# Designing a minibinder against a DUF192 protein

The target is a DUF192 domain-containing protein from Alloalcanivorax marinus.

Target sequence: MGDPQRPVRVEVASTPEQRARGLMERDRLAADAGMLFRFDPPAPAEQGFYMYRTRIPLDIAFLDADGRILDIQTMTPCDSRVAVLCRVYRPGQGYHQALEVNAGYFQRHGIRPGDRVHPARGDTCR

Starting binder: QETIRIQRPESPEANREFLRRRRRRRREDLVALLREGRVTDAESLADYGFNEDELRAALAELAR

Here is the predicted structure of the unmutated complex.
Amino acid sequence: MGDPQRPVRVEVASTPEQRARGLMERDRLAADAGMLFRFDPPAPAEQGFYMYRTRIPLDIAFLDADGRILDIQTMTPCDSRVAVLCRVYRPGQGYHQALEVNAGYFQRHGIRPGDRVHPARGDTCR
Amino acid sequence: QETIRIQRPESPEANREFLRRRRRRRREDLVALLREGRVTDAESLADYGFNEDELRAALAELAR
Repeated sequence: MGDPQRPVRVEVASTPEQRARGLMERDRLAADAGMLFRFDPPAPAEQGFYMYRTRIPLDIAFLDADGRILDIQTMTPCDSRVAVLCRVYRPGQGYHQALEVNAGYFQRHGIRPGDRVHPARGDTCR
Repeated sequence: QETIRIQRPESPEANREFLRRRRRRRREDLVALLREGRVTDAESLADYGFNEDELRAALAELAR
């Protein structure tokens, strides 16, 4: 019996500017789409994510350098016009990557800490 | 854009060890936050991404 491996099509946020923008101002995200954040050097435990100017609820998985899921949280849009008032979501340790998808995605597919995110070598952007 | 895949761990033993190390690290970090006064209620606990079981374990460590 094969273990299902669900593909997720991701935009990659590698630069500070890309990471700061994230999925802000999006009105929707396709069911199997997301954004993969890469941090080099790794993000410290104190560095988190917020939902400032983010219009849709999201799940986030924080990942180690090998793509192992360290923690999963559900994030709700921040109503504040002041970014500093938005809740900051932190995984309780340093991390090398983070994956954002639609809220409920990880629970719906039984994805938990310890599962591993694999980059698909050779895939093309569309 | 890239495509990624999410897969369950192939080694249950290695995964149990990973999860055990994760629980220990998270408890240690929560203990530090409690000592520093950064976590004081259910809201701040959730803001740092910890649950009640983790709080219970961290409080037990602080009581020693």

All structures and binding changes here were computed by a model, not measured.

## Mutant 1: L19V

Leu19, in the binder's first helix, rested against target Pro113. Its replacement was predicted to weaken binding. Valine kept no stable contact, probably being too short to reach the proline.

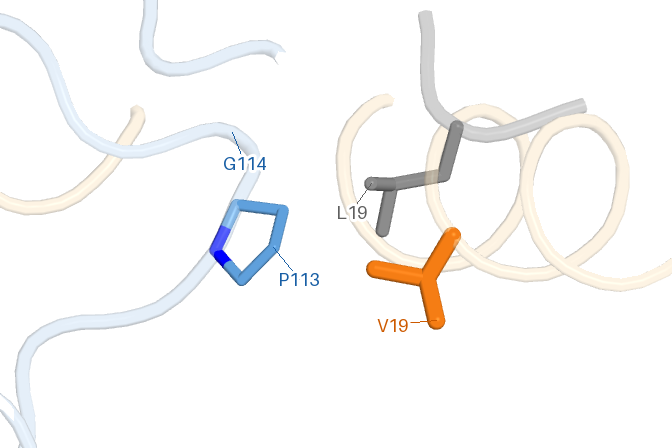
L19V near target Pro113 and Gly114, with the old side chain gray, the new one orange and target residues blue. The close-ups each come from a single predicted structure, whose polar contacts are dashed; the description keeps to bonds found in a majority of the models.

## Mutant 2: Q1M, E2V, R5F, N15A

Gln1 grazed the target. In the binder's strand, Glu2 formed a salt bridge with target Arg38, and Arg5 touched target Gln5 and Pro7. Helical Asn15 hydrogen-bonded to target Arg68.

Together the replacements were predicted to be harmless, and the parent was kept. Met1 and Phe5 added packing, perhaps offsetting the lost salt bridge and hydrogen bond.

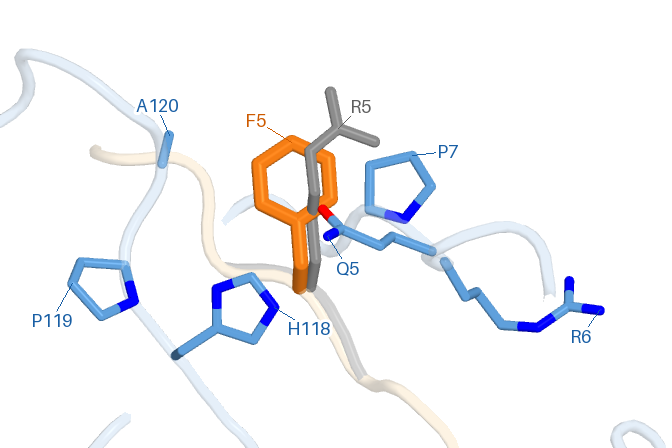
R5F beside target Gln5, Pro7, His118 and Ala120.

## Mutant 3: Q1W, F18D, R26K, D47V

Besides Gln1, this mutant changed Phe18, which lay against target Arg68, Leu70 and Gly114, and binder Arg26 and Asp47, which formed salt bridges with target Asp71 and Arg87, respectively.

It was expected to be a far weaker binder, with no reliable placement on the target. Putting a charge where the phenyl ring had packed was one plausible cause.

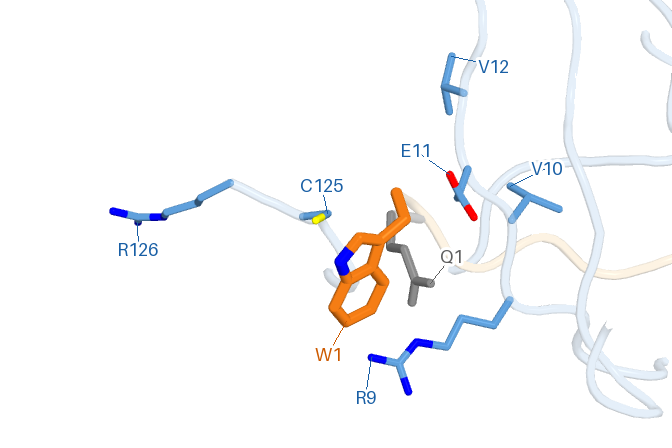
Q1W near target Arg9, Val10 and Glu11.

## Mutant 4: Q1T, T3I, R8A, D47W

Gln1 and Asp47 changed along with Thr3, which touched target Pro7 and Ala120, and Arg8, which hydrogen-bonded to the backbone of target Gly110.

Binding was predicted to weaken sharply. No trustworthy complex emerged, leaving the responsible replacement unknown.

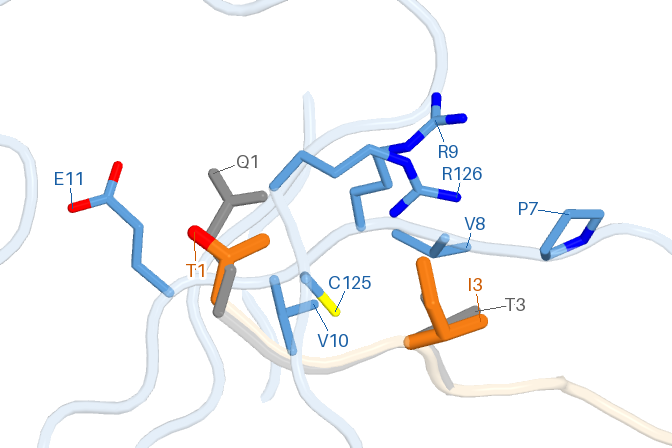
T3I and Q1T near target Pro7, Val8, Arg9 and Val10.

## Mutant 5: Q1D, R8H, R25Y, G49H

Alongside Gln1 and Arg8, the replacements took out Arg25, which leaned on target Gln93, and Gly49, a loop residue skimming target Asp71, Gln73 and Arg90.

The set was predicted to be very harmful, and the binder's position became uncertain. Losing Arg8, as in mutant 4, may have contributed.

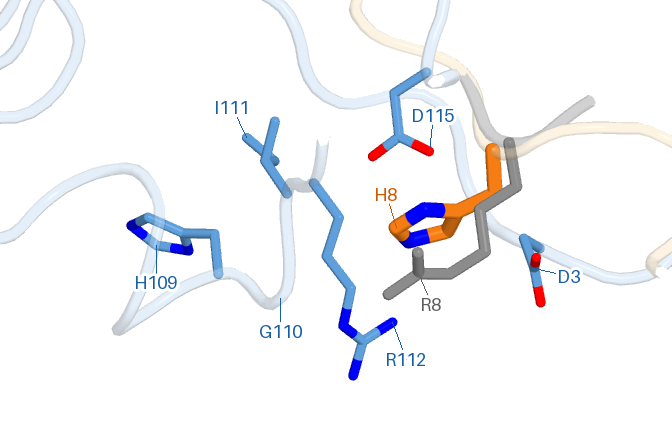
R8H near target Gly110, Arg112 and Asp115.

## Mutant 6: A46V

Ala46, in the binder's second helix, only brushed target Arg87. Valine was predicted to strengthen binding, and this mutant became the parent.

Val46 itself made no closer contact, but neighbouring Asp47 traded its salt bridge with target Arg87 for a backbone hydrogen bond to target Arg90. The benefit may have been indirect.

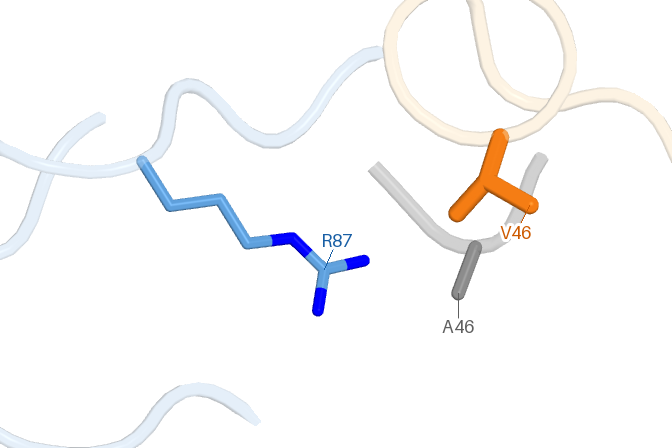
A46V beside target Arg87.

## Mutant 7: I4V, Q7E, V46A, Y48Q

In the strand, Ile4 nestled among target Val8, Val10, Leu99 and Val117, while Gln7 hydrogen-bonded to target Gln5 and His118. Val46 grazed target Arg87, and Tyr48 contacted target Arg90 and Gly92.

Predicted binding hardly changed, so the parent stayed. Val4 no longer packed against target Val8 or Leu99, and Gln48 drew back, but Glu7 preserved glutamine's contacts. The retained strand pairing may have sufficed.

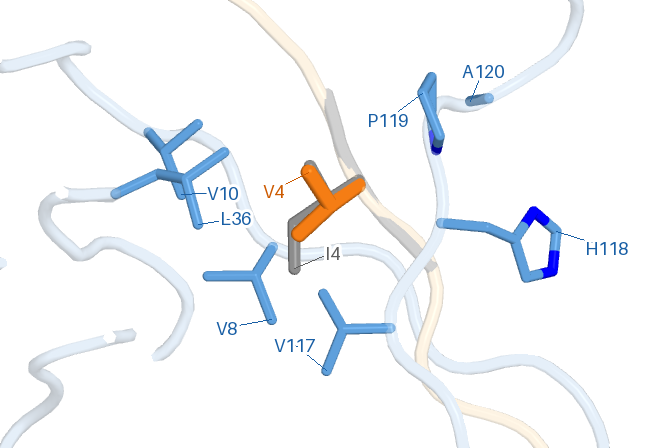
I4V among target Val8, Val10, Val117 and His118.

## Mutant 8: I6Q, Q7N, A14S, L33R

Ile6 sat against target Ile111, and Gln7 paired with the backbone of target Arg116. Binder Ala14 and Leu33 had no lasting target contacts.

This mutant was expected to be a much weaker binder and could not be placed with confidence. A polar side chain facing target Ile111 was a likely liability, though it was not isolated.

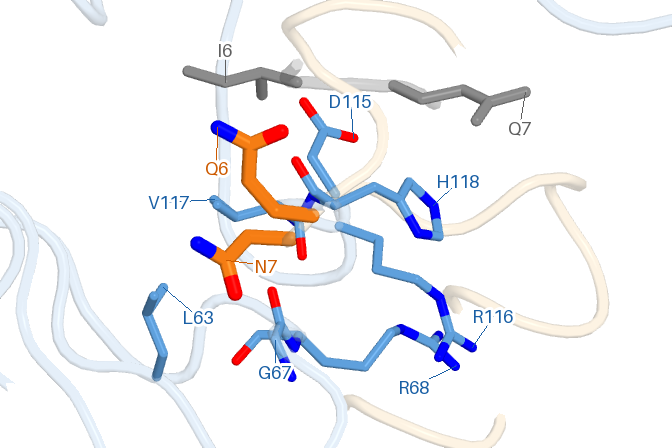
I6Q and Q7N, overlaid on the parent's pose, near target Arg116, Val117 and His118.

## Mutant 9: I6E

Here Ile6, the partner of target Ile111, was replaced alone. Glutamate was predicted to be severely harmful, leaving no dependable binding mode. Burying a carboxylate against a hydrophobic surface probably cost too much.

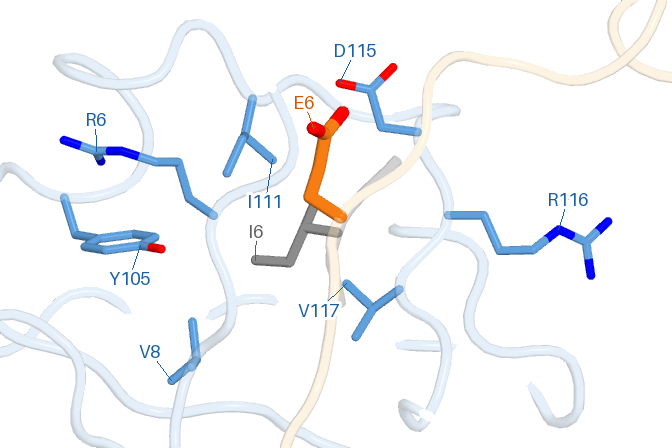
I6E near target Val8, Ile111 and Val117.

## Mutant 10: Q7E, D29R, L34I, Y48E

Gln7 contacted target Gln5, Arg116 and His118, and Tyr48 met target Arg90 and Gly92. In the first helix, Asp29 skimmed target Gly92 and Gln93, while Leu34 had no regular target partner.

The combination was predicted to strengthen binding greatly and became the parent. Arg29 reached target Ala45 and Gly92 and formed a salt bridge with target Glu46. Glu7 kept most of glutamine's contacts, Glu48 made only faint ones, and Ile34 made none that lasted. Better charge matching may have helped, but no single replacement could be credited.

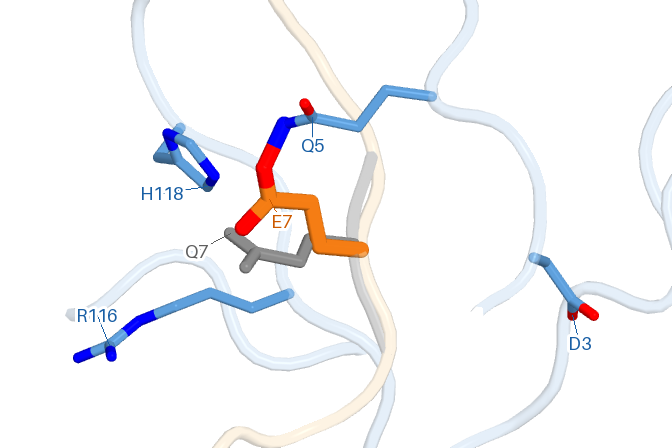
Q7E beside target Gln5, Arg116 and His118.

## Mutant 11: I4V, R29Q, V46A, A63R

Ile4 occupied its hydrophobic patch, Arg29 paired with target Glu46, Val46 brushed target Arg87, and Ala63 had no stable target contact.

A large loss of binding was predicted. Val4 again gave up packing against target Val8 and Leu99, and Gln29 scarcely reached the target, although Ala46 gained a backbone hydrogen bond to target Arg87. Since mutant 7 had tolerated I4V and V46A, the other replacements or the changed background may have mattered.

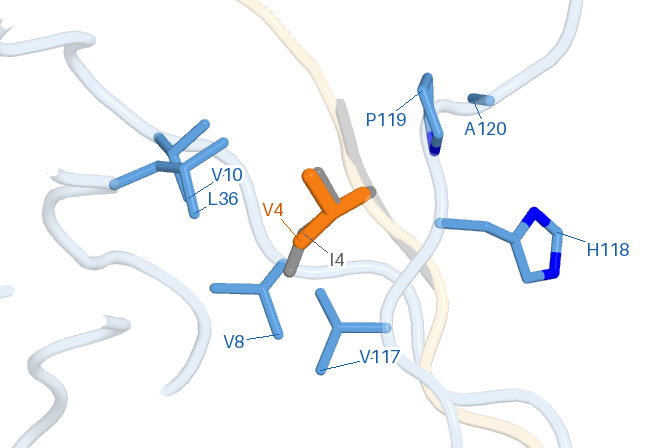
I4V near target Val8, Val10, Leu36 and Val117.

## Mutant 12: I6E

In this parent, Ile6 touched both target Ile111 and Val117. The glutamate mutant was expected to be a far weaker binder. Again no convincing complex formed, consistent with a need for hydrophobic packing here.

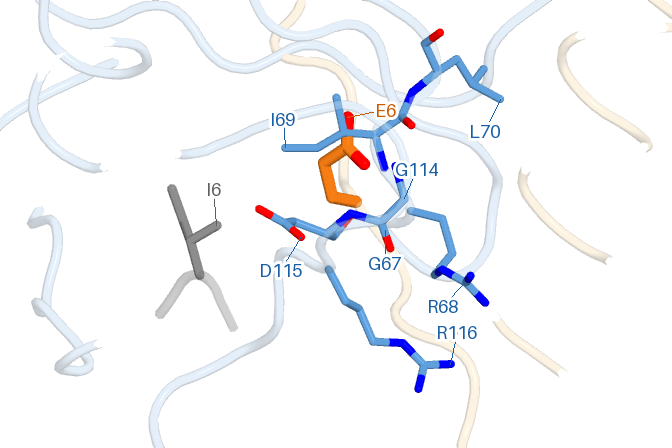
I6E, overlaid on the parent's pose, near target Arg68, Asp115 and Arg116.

## Mutant 13: Q1M, I6R, R26Y, R38D

Gln1 touched target Val10, Ile6 lay on target Ile111 and Val117, and Arg26 hydrogen-bonded to the backbone of target Pro91. Binder Arg38 grazed target Glu46.

These replacements were predicted to be highly harmful, with the binder's placement unresolved. Positive charge at position 6 may have fitted as poorly as negative charge, though the other changes could have contributed.

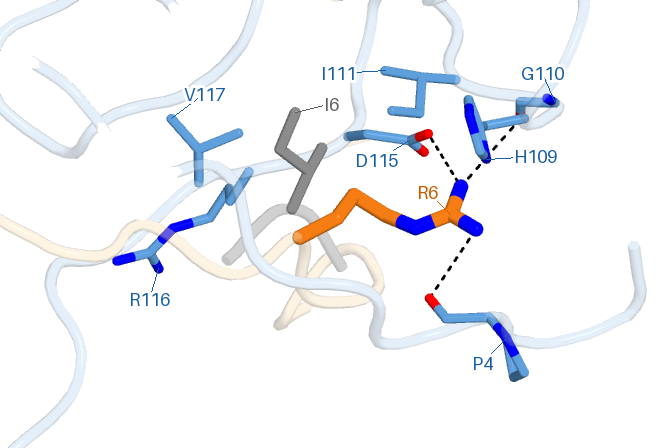
I6R near target Ile111, Asp115 and Val117.

## Mutant 14: F18M

The ring of Phe18 covered target Arg68, Leu70 and Gly114. Methionine was predicted to weaken binding greatly. It retained only the contact with target Arg68, suggesting that this surface needed a broad, flat side chain as well as a hydrophobic one.

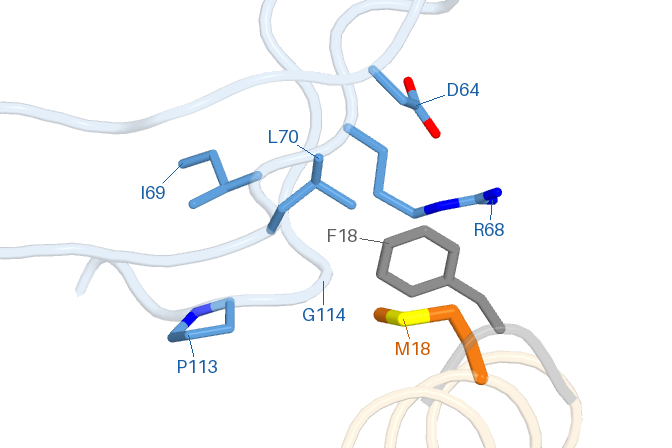
F18M near target Arg68, Leu70 and Gly114.

## Mutant 15: E2Q, E7Y, R29L, F50R

Binder Glu2 and Arg29 formed salt bridges with target Arg38 and Glu46, respectively. Glu7 hydrogen-bonded to target His118, and Phe50 rested on target Gly92.

The mutant was expected to be a much weaker binder. Both salt bridges and the hydrogen bond disappeared, and Arg50 found no lasting partner. Binder Arg22 also stopped packing against target Leu70, so the damage may have been cumulative.

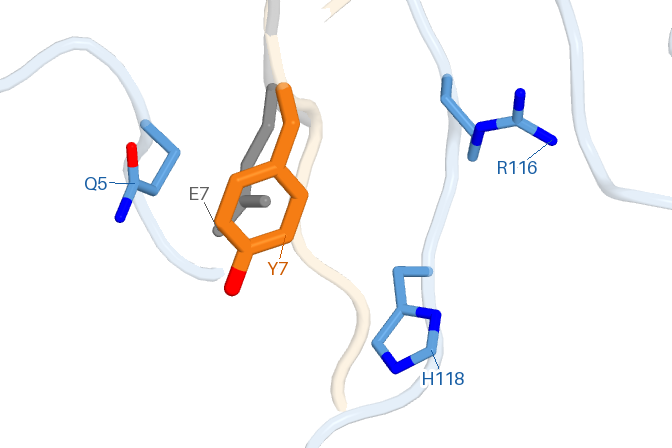
E7Y beside target Gln5, Arg116 and His118.

## Mutant 16: E2Q

Glu2 paired with the backbone of target Val10, touched target Val12 and formed a salt bridge with target Arg38. Glutamine alone was predicted to be harmless, and the parent was retained. Gln2 lost the salt bridge but kept the backbone bond and packed against both valines, so the charge appeared dispensable.

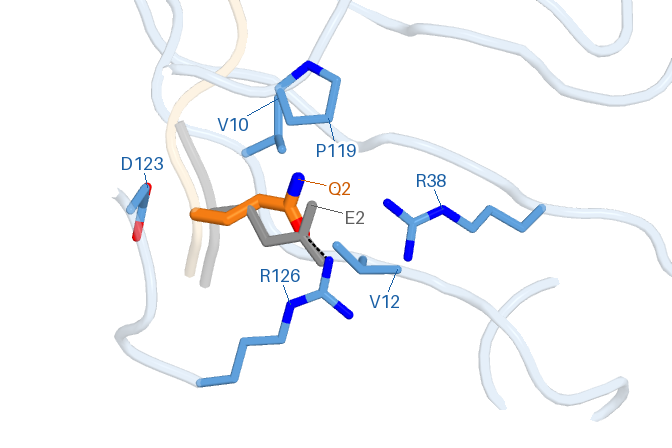
E2Q near target Val10, Val12 and Arg38.

## Mutant 17: R29N

Arg29 touched target Ala45 and Gly92 and formed a salt bridge with target Glu46. Asparagine left predicted binding about the same and was not carried forward. Asn29 and binder Glu48 each gained a hydrogen bond to the backbone of target Gly92, possibly compensating. The salt bridge therefore seemed inessential, despite its appearance in mutant 10.

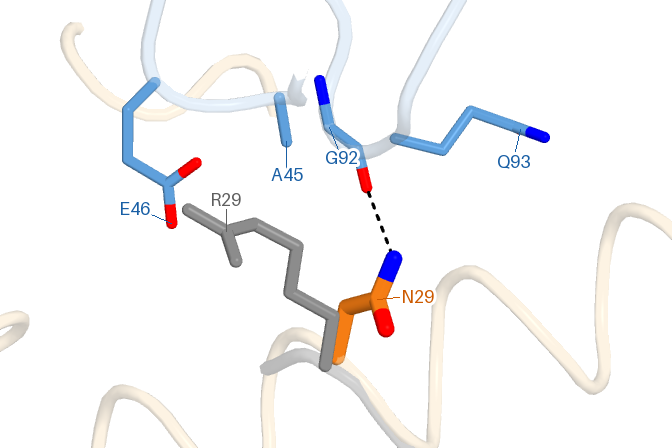
R29N near target Ala45, Glu46 and Gly92.

## The best design

Mutant 10, carrying Q7E, D29R, L34I, A46V and Y48E, was best overall. It had a confidently modelled interface and was expected to be a far stronger binder than the starting design.

Final binder: QETIRIERPESPEANREFLRRRRRRRRERLVALIREGRVTDAESLVDEGFNEDELRAALAELAR

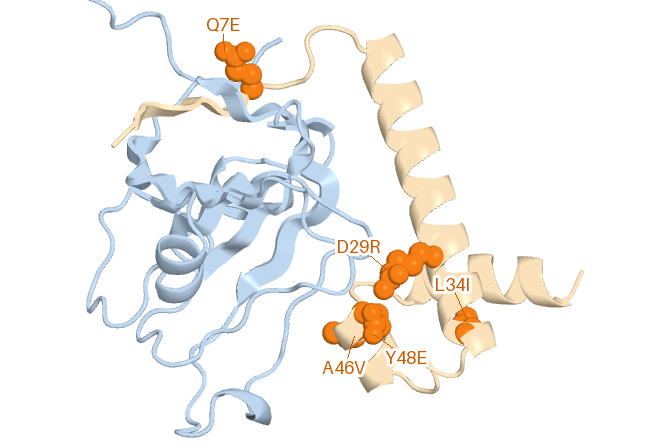
The final complex, with the target pale blue, the binder pale orange and side chains that differ from the start as orange spheres.

## What this target wants

The predictions favored a binder strand, residues 2 to 7, pairing with the backbone of target Val8, Val10, Arg116, His118 and Ala120. Position 6 needed a hydrophobic side chain such as isoleucine against target Ile111 and Val117. Ile4 packed nearby, though valine was tolerated in one combination.

In the first helix, they favored an aromatic ring at 18 over target Arg68, Leu70 and Gly114, and leucine's reach at 19 toward target Pro113. Binder Arg22 also contacted target Leu70 and Asp71 but was never varied. In the second helix, valine was preferred to alanine at 46.

Position 2 accepted glutamate or glutamine, and position 29 arginine or asparagine, so neither salt bridge looked essential. The changes to avoid were charged or polar residues at 6, loss of the ring at 18 and shortening at 19. Replacing Arg8 or Arg26 also looked risky, although neither was tested alone.